Our starting design was a helical minibinder of 67 residues, modelled against a polymerase nucleotidyl transferase domain-containing protein from a Candidatus Acetothermia bacterium.

Target sequence: MGTSLAERREQCAAALERALELAISRLAELPEVEKLVVFGSYQRGSRDLFTDLDLLVVIRSTEGFLERMQRLYGLLAGTGVDLDLFAYTPEEIEENMSRPFFRRILAEGEVIHEKRG

Starting binder: SRDEFFLTPIALAQEAFKLTLAAGGLSPEDNKELVRRLDQANREADGDPEKLERSIRAIIEEFAARA

The two are predicted to dock like this:
């Protein structure tokens, strides 16, 4: 394992961190965004070229699922890193809380932004 | 509305919307059309995950050529 691999991991980690900070700053400006949770490989500490940023966005909305996703991705233009957004309303989270996917995110994900309620 | 809320094909929808992350991205009109096309593909697949995947990938290829 050479120093060039270590340099690449550091560069990936910095890029992922900047992308996450940018996503938080842009999404937290929306009053309808109630919570942001990072999960998956980034939350578990992975910082290589294959690391995805998985971000749960809990958002009050009457838009359809695809329309919310398009709008949120539009706000994140120019981040330079792949982001996997999962945009659900509080009601949708509650309706699906028994599913293993949602239970794992809510139990093990890191809350990085939350509206004071 | 429950058909609009699906977990399994979400990765494919995410892949499509990532076209907006690159510099330049898609025009506002193309972004709206992308949403319509993905929604139509989801309805037409009628719960068939392989059909949905083929449809969404074809849509992604079409819109990537526009970016």
């Amino acid at each position: 394992m050479g120093t060039s691999l270590a340099e690449r991991r550091e560069q990936c980690a910095a890029a992922l961190e900047r992308a996450l900070e940018l996503a938080i700053s842009r999404l937290a400006e929306l009053p309808e965004v109630e919570k942001l949770v990072v999960f998956g490989s980034y939350q578990r500490g992975s910082r290589d070229l294959f690391t995805d940023l998985d971000l749960l966005v809990v958002i009050r909305s009457t838009e359809g699922f695809l329309e919310r996703m398009q709008r949120l991705y539009g706000l994140l233009a120019g981040t330079g890193v792949d982001l996997d957004l999962f945009a659900y309303t509080p009601e949708e989270i509650e309706e699906n809380m028994s599913r293993p996917f949602f239970r794992r995110i809510l139990a093990e994900g890191e809350v990085i932004h939350e509206k004071r309620g | 509305s429950r058909d609009e809320f699906f977990l399994t094909p979400i990765a494919l929808a995410q892949e499509a919307f990532k076209l907006t992350l690159a510099a330049g991205g898609l025009s506002p009109e193309d972004n709206k059309e992308l949403v319509r096309r993905l929604d139509q593909a989801n309805r037409e697949a009628d719960g068939d995950p392989e059909k949905l995947e083929r449809s969404i990938r074809a849509i992604i290829e079409e819109f990537a050529a526009r970016a």

Every structure and outcome here came from computational prediction, and none was measured in an experiment.

The binder's first helix lay across a target helix and a neighboring strand. Binder Phe5 touched target Glu92, Leu7 met target Phe101, and Ile10 rested on target Phe65 and Phe86. Further along, binder Gln14 hydrogen-bonded to the backbone of target Leu85, and Lys18 formed a salt bridge with target Asp84. Binder Phe17 and Leu21 covered the target helix around Tyr73, while Asn31 and Val35, from the second helix, met target Gln70.

Each trial placed substitutions in the template, meaning the best binder so far, beginning with this one.

## Trial 1

Ile10Val/Leu21Asn/Val35Ile was favored by the calculation and became the template. The smaller Val10 still reached target Phe65 and Phe86. Asn21 traded leucine's packing on target Tyr73 and Leu76 for a hydrogen bond to the Tyr73 backbone and contact with Ala77. Ile35 added target Leu66 to its partners, Glu67 and Gln70. We cannot divide the credit among the three.

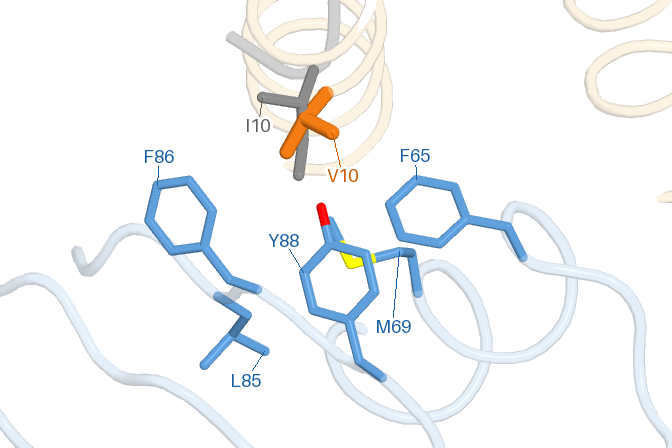
Ile10Val near target Phe65 and Phe86, with the old side chain gray, the new one orange and target residues blue. Throughout, dashed lines are the polar contacts of just the one model drawn; the text follows the consensus of the predictions, so the two can differ.

## Trial 2

Gln14Glu was expected to reduce affinity sharply. The glutamine had bonded to the backbone of target Leu85 amid Met69, Tyr73, Asp84 and Phe86; with glutamate, the binder could not be placed reliably. The swap removed a hydrogen-bond donor and brought negative charge toward target Asp84, either of which could explain the loss.

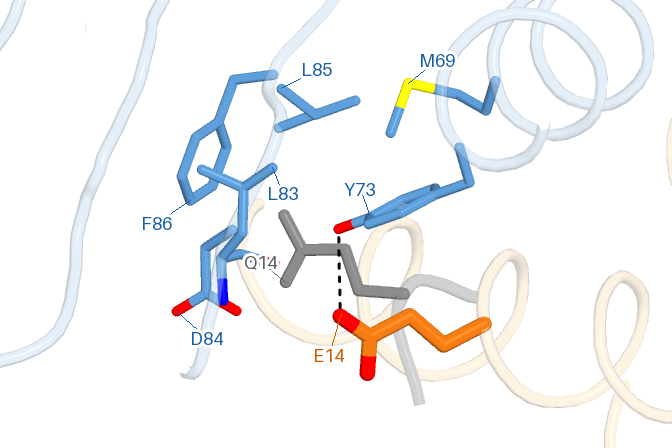
Gln14Glu with target Tyr73, Asp84 and Leu85.

## Trial 3

Gln14Arg/Lys18Glu/Asp39Glu proved far inferior by the score, and its position on the target was uncertain. Lys18 had formed salt bridges with target Asp82 and Asp84, so reversing its charge probably turned attraction into repulsion. But Gln14 was replaced too, as was Asp39, which had grazed target Leu66 from the second helix.

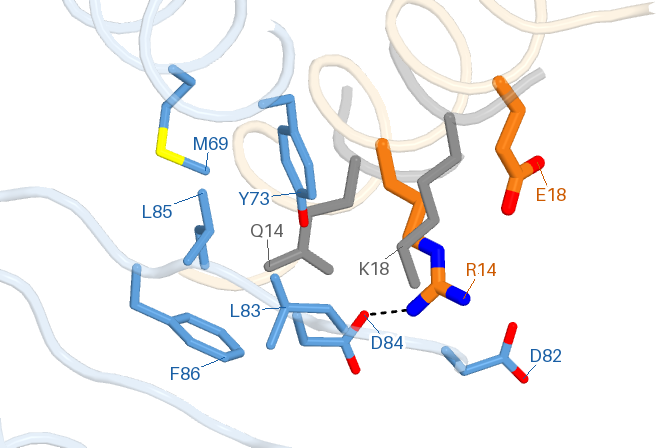
Gln14Arg/Lys18Glu near target Asp82, Asp84 and Leu85.

## Trial 4

The calculation strongly disfavored Arg2Gln/Ile35Phe/Leu38Phe, giving no dependable binding mode. Arg2, at the binder's N-terminus, had lacked a steady partner. On the second helix, Ile35 had fitted against target Leu66, Glu67 and Gln70, and Leu38 had brushed Leu66. Two aromatic rings may have crowded that face.

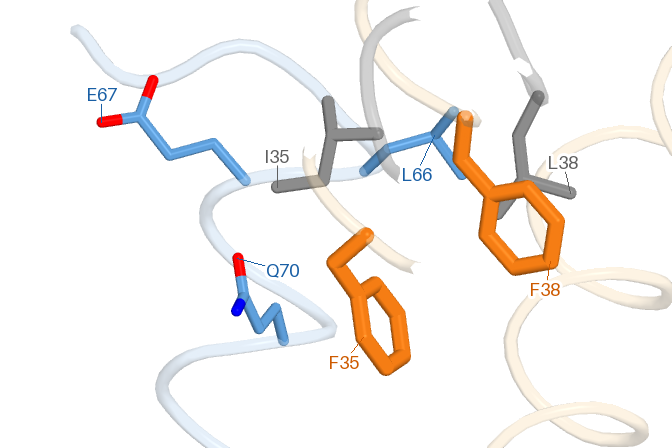
Ile35Phe/Leu38Phe beside target Leu66, Glu67 and Gln70.

## Trial 5

For Leu7Met/Phe17Tyr/Asn31Phe, a large drop in affinity was predicted, with no trustworthy complex. Leu7 had touched target Phe101, Phe17 had lain on target Met69, Gln70 and Tyr73, and Asn31 had hydrogen-bonded to Gln70. Phenylalanine's side chain cannot make such a bond, and tyrosine's hydroxyl might fit poorly at 17, but neither change was tested alone.

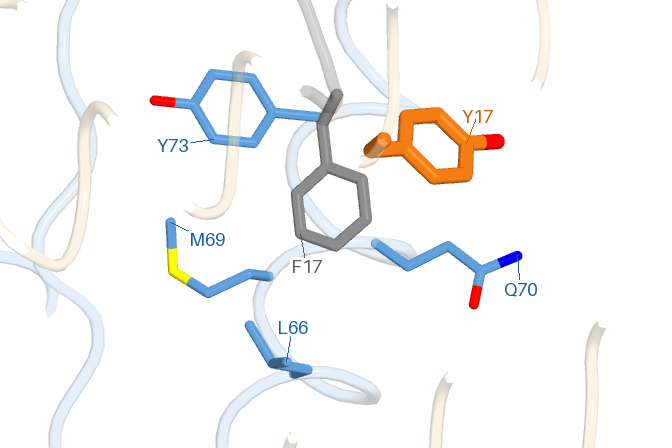
Phe17Tyr against target Met69, Gln70 and Tyr73.

## Trial 6

Ala23Lys/Asp39Glu was superior by the score, and both substitutions were carried forward. Position 23, on the first helix, had no stable target contact before or after. Glu39 came close to target Glu67, a like-charge pairing we would normally distrust. Elsewhere, binder Phe17 gained target Leu66, and Asn21 exchanged its bond to target Tyr73 for a backbone bond with Gly78. The substituted residues' own contacts did not explain the gain.

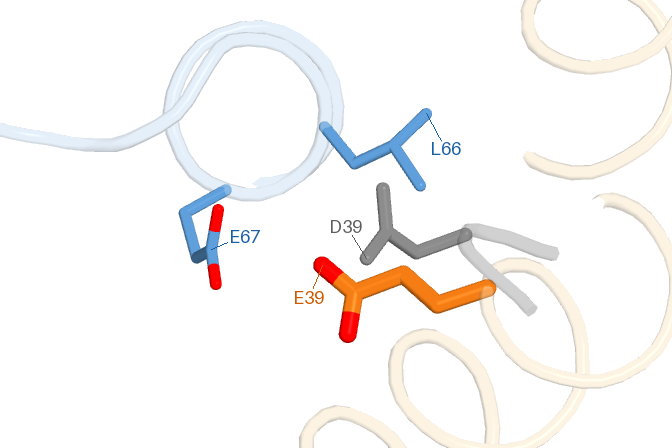
Asp39Glu near target Leu66 and Glu67.

## Trial 7

Asp3Glu/Leu38Ala was heavily disfavored by the calculation. Asp3, early in the first helix, had formed a salt bridge with target Arg99; the longer glutamate merely leaned on it. Ala38 still grazed target Leu66, but binder Phe17 lost that residue and Asn31 lost its backbone bond to target Gln70. Either the missing bridge or weaker support from the second helix could have been responsible.

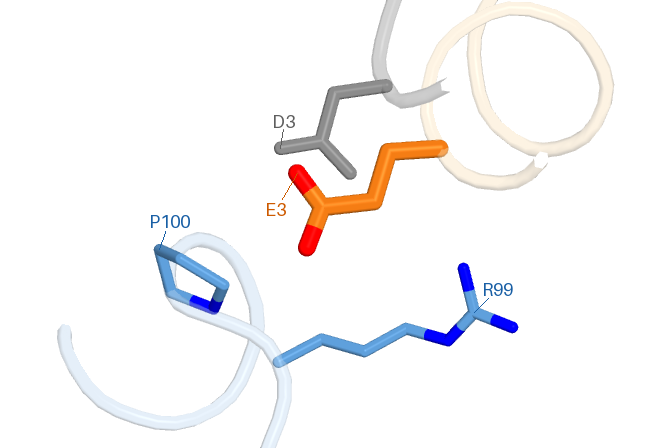
Asp3Glu beside target Arg99 and Pro100.

## Trial 8

With Val10Gly, predicted affinity fell steeply, and no reliable pose remained. Valine, like isoleucine before it, had offered a hydrophobic surface to target Phe65 and Phe86. Glycine has no side chain and also tends to loosen helices, so it probably cost both packing and shape.

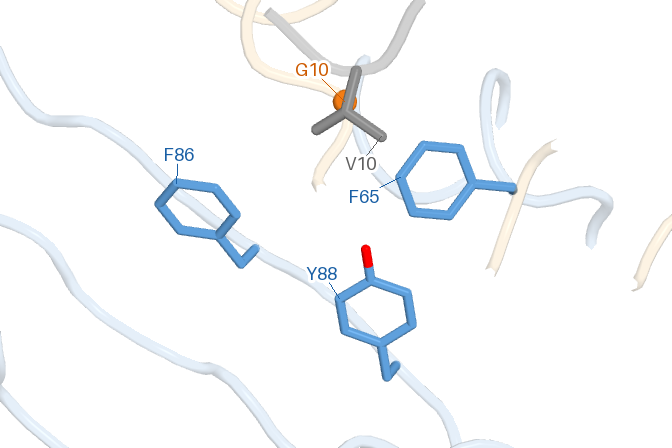
Val10Gly with target Phe65, Phe86 and Tyr88.

## Trial 9

Lys18Arg/Lys23Asn came out much inferior by the score, without a convincing placement. Lys18 had lain along target Tyr73 while pairing with Asp82 and Asp84, whereas Lys23 had no regular partner. Arginine kept the charge, so perhaps its broad tip fitted badly, though asparagine might also have weakened the helix.

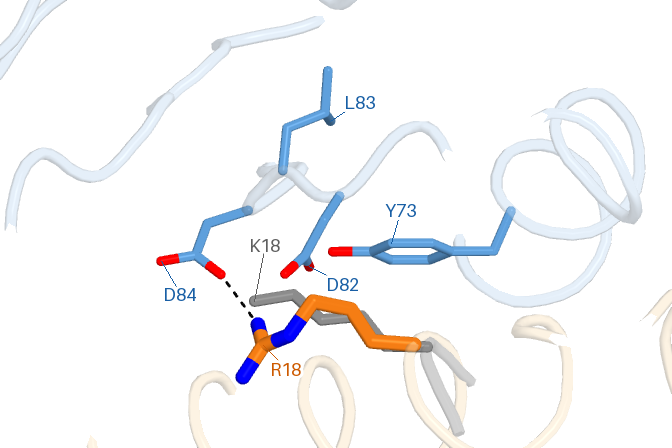
Lys18Arg near target Tyr73, Asp82 and Asp84.

## Trial 10

Phe6Lys/Gln14Arg was expected to reduce affinity greatly, and the prediction settled on no clear arrangement. In this template, Phe6 on the first helix had packed against target Tyr88, Arg99 and Phe102. Lysine would remove that ring and put positive charge near Arg99, although the loss of Gln14 may also have contributed.

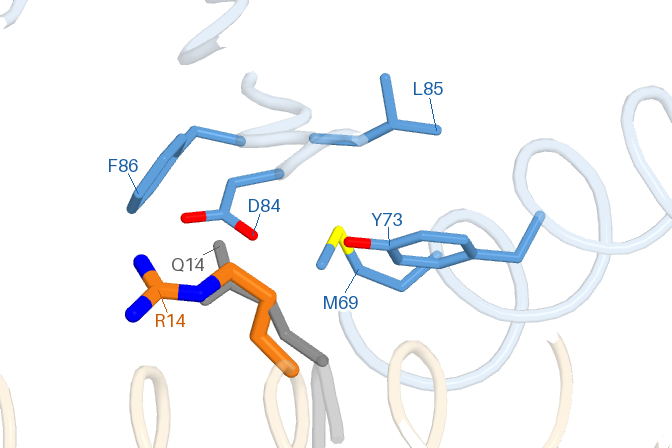
Gln14Arg with target Tyr73, Asp84 and Leu85.

## Trial 11

Leu34Met was disfavored by the calculation. Leu34, on the second helix, had only skimmed target Gln70, and methionine made no lasting contact. Binder Asn31 also lost its backbone bond to Gln70, and Phe6 lost target Phe102. Perhaps the leucine mattered mainly for positioning the helices.

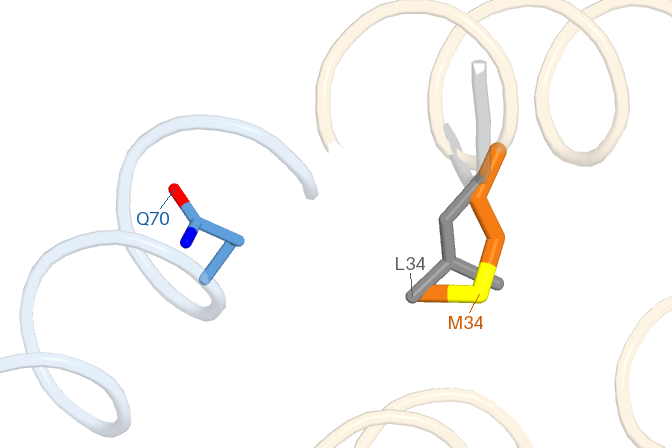
Leu34Met beside target Gln70.

## Trial 12

By the score, Phe6Gln/Asn31Ser/Ile35Tyr was far inferior, and its docking was unresolved. It removed the ring that had met target Tyr88 and Phe102, shortened the residue bonded to target Gln70, and put a bulky aromatic where isoleucine had met target Leu66. Any of these could have done the damage.

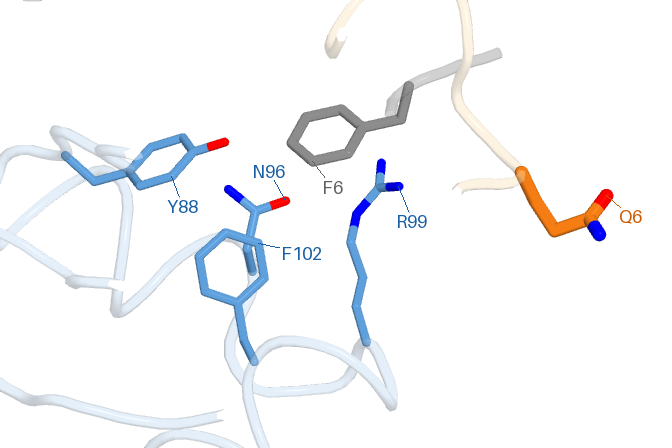
Phe6Gln near target Tyr88, Arg99 and Phe102, with the variant superimposed on the template's pose.

## Trial 13

Arg2Glu/Leu19Lys was expected to enhance affinity and gave us a new template. Position 2 just brushed target Arg99 with either side chain, and position 19, on the first helix, had no steady contact. Glutamate may have eased repulsion from Arg99, and lysine may have suited an exposed site, but the contacts established neither explanation.

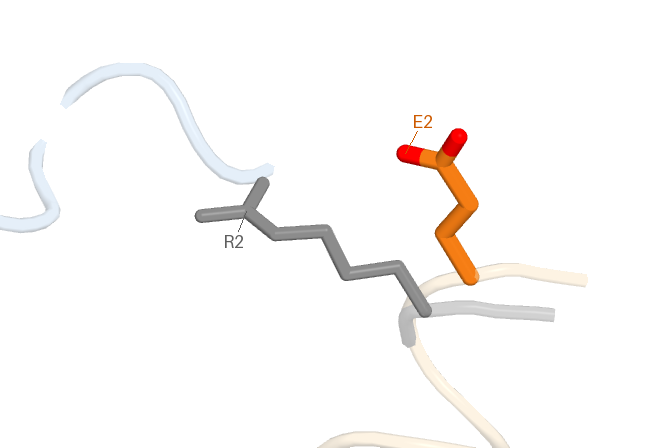
Arg2Glu, with the unsubstituted binder superimposed on the variant's pose and no target residue near enough to draw.

## Trial 14

The calculation favored Pro9Phe, which joined the template. Proline had made no steady contact from the first helix, whereas phenylalanine reached target Leu66. Binder Leu38 now packed there too, and Asp3 gained a salt bridge with target Arg99 while releasing Pro100 and Phe101. Covering the leucine probably helped, and removing a proline may have steadied the helix.

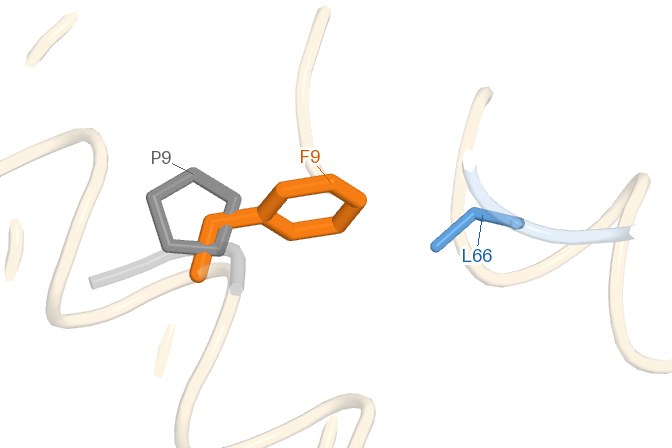
Pro9Phe beside target Leu66.

## Trial 15

Glu2Asp/Leu7Phe/Gln14Arg was inferior by the score. Position 2 remained out of contact, and Phe7 gave up leucine's packing on target Phe101, only grazing Arg99. Arg14 kept the bond to the target Leu85 backbone and added Met69 and Phe86, but binder Val10 lost Phe86, and Leu38 lost target Leu66. So arginine could be accommodated here, though possibly at its neighbors' expense.

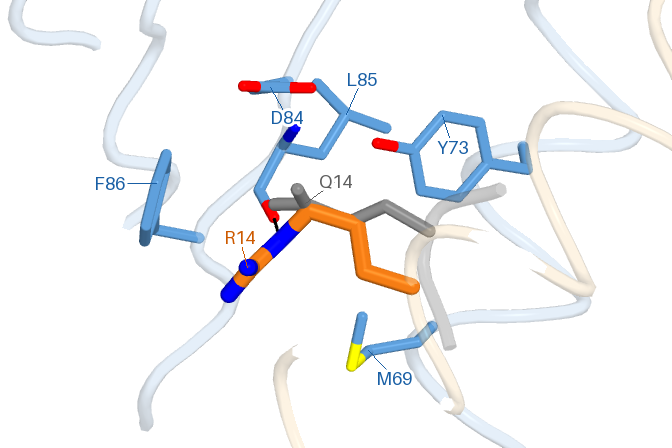
Gln14Arg among target Met69, Tyr73, Asp84, Leu85 and Phe86.

## Trial 16

Ala13Ile/Ile35Val left the score essentially unchanged, so the template stayed. On the first helix, Ile13 pressed against target Phe65, Leu66 and Met69, where alanine had made only glancing contact. Meanwhile, Val35 let go of target Gln70, and binder Phe17 and Leu38 lost target Leu66. Gains and losses may have cancelled.

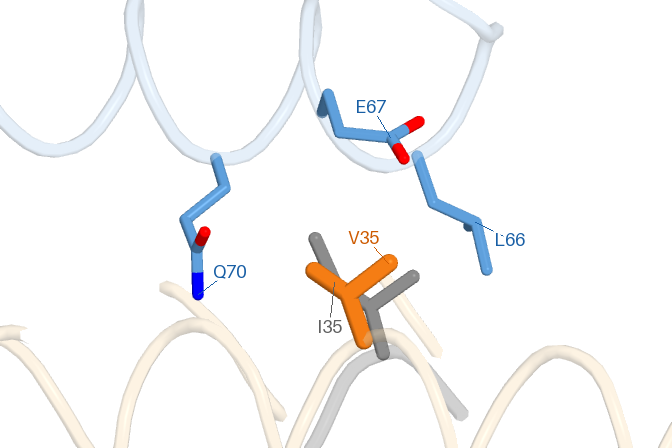
Ile35Val near target Leu66, Glu67 and Gln70.

## Trial 17

The calculation was indifferent to Asn42Tyr, and it was not kept. Neither side chain engaged the target steadily from this point on the second helix, so the added ring apparently had nothing to cover.

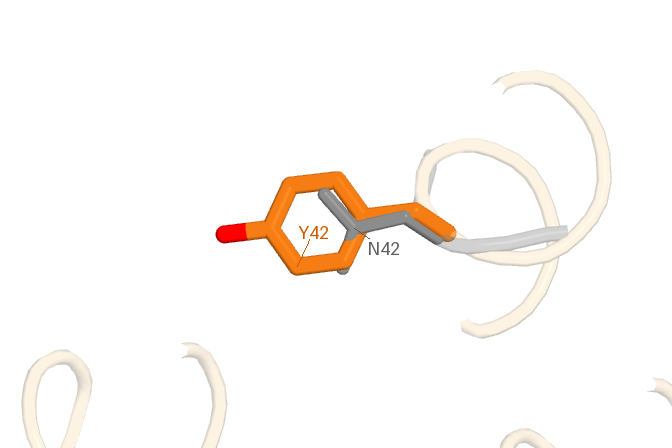
Asn42Tyr, with no target residue near enough to draw.

## Trial 18

Phe17Lys was expected to reduce affinity substantially. The ring had spanned target Leu66, Met69, Gln70 and Tyr73, while lysine retained only Gln70 and Tyr73. Binder Asn31 also lost its backbone bond to target Gln70. A slender, charged chain was presumably a poor cover for this largely hydrophobic surface.

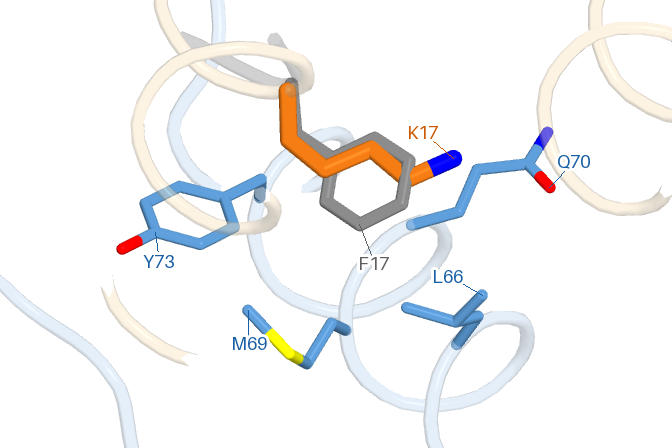
Phe17Lys against target Leu66, Met69, Gln70 and Tyr73.

## Trial 19

Leu7Phe/Gln14Tyr/Leu21's successor Asn21Phe was strongly disfavored by the calculation. Phe7 only skimmed target Phe101 and Arg99. Tyr14 reached target Phe65, Met69, Phe86 and Tyr88, hydrogen-bonding to Tyr88 but abandoning the Leu85 backbone. Phe21 spread from target Ala77 onto Gln70, Tyr73 and Gly74. The extra packing may not have repaid the lost backbone bond, though no substitution was isolated.

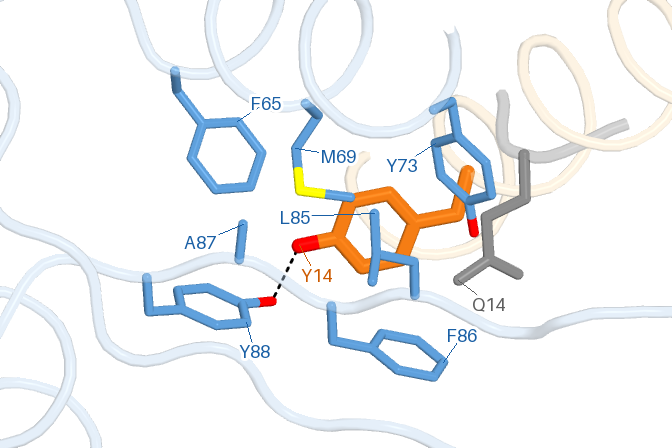
Gln14Tyr among target Phe65, Leu85, Phe86 and Tyr88.

## What the predictions favored

The best design came from trial 14 and carried Arg2Glu/Pro9Phe/Ile10Val/Leu19Lys/Leu21Asn/Ala23Lys/Val35Ile/Asp39Glu. It was far superior to the start by the score, and its interface was predicted with confidence.

Final binder: SEDEFFLTFVALAQEAFKKTNAKGGLSPEDNKELIRRLEQANREADGDPEKLERSIRAIIEEFAARA

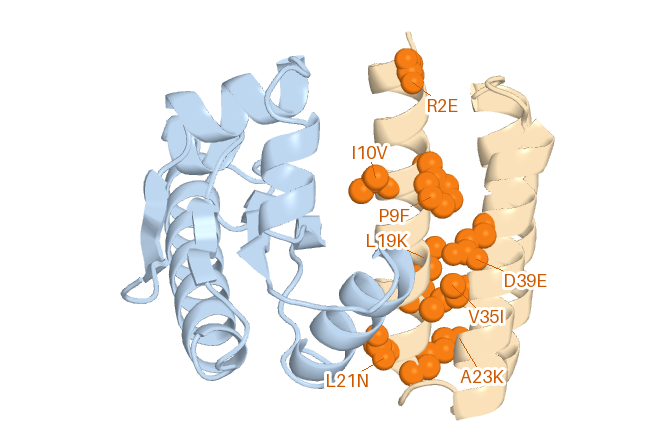
The final complex, with the target pale blue, the binder pale orange and side chains that differ from the start as orange spheres.

So what did this target want? The predictions favored hydrophobic cover along the binder's first helix: a branched side chain at 10 for target Phe65 and Phe86, and phenylalanines at 9 and 17 for target Leu66 and the surface running to Tyr73. Beside these, they favored glutamine at 14, bonded to the target Leu85 backbone. Single substitutions supported these choices most directly.

Evidence from combined substitutions pointed to binder Lys18 for target Asp82 and Asp84, Asp3 for target Arg99, and Phe6 and Leu7 for target Phe65 and Phe101. On the second helix, the favored design had Asn31 bonded to target Gln70 and moderate aliphatic side chains at 35 and 38 against target Leu66. It also kept Leu34, which seemed to help indirectly.

The predictions argued against glycine at 10, lysine at 17 and negative charge facing the target's aspartates. With less certainty, they also argued against aromatic bulk at 14, 31, 35 and 38. A side chain that simply touched more of the target was no guarantee of higher predicted affinity.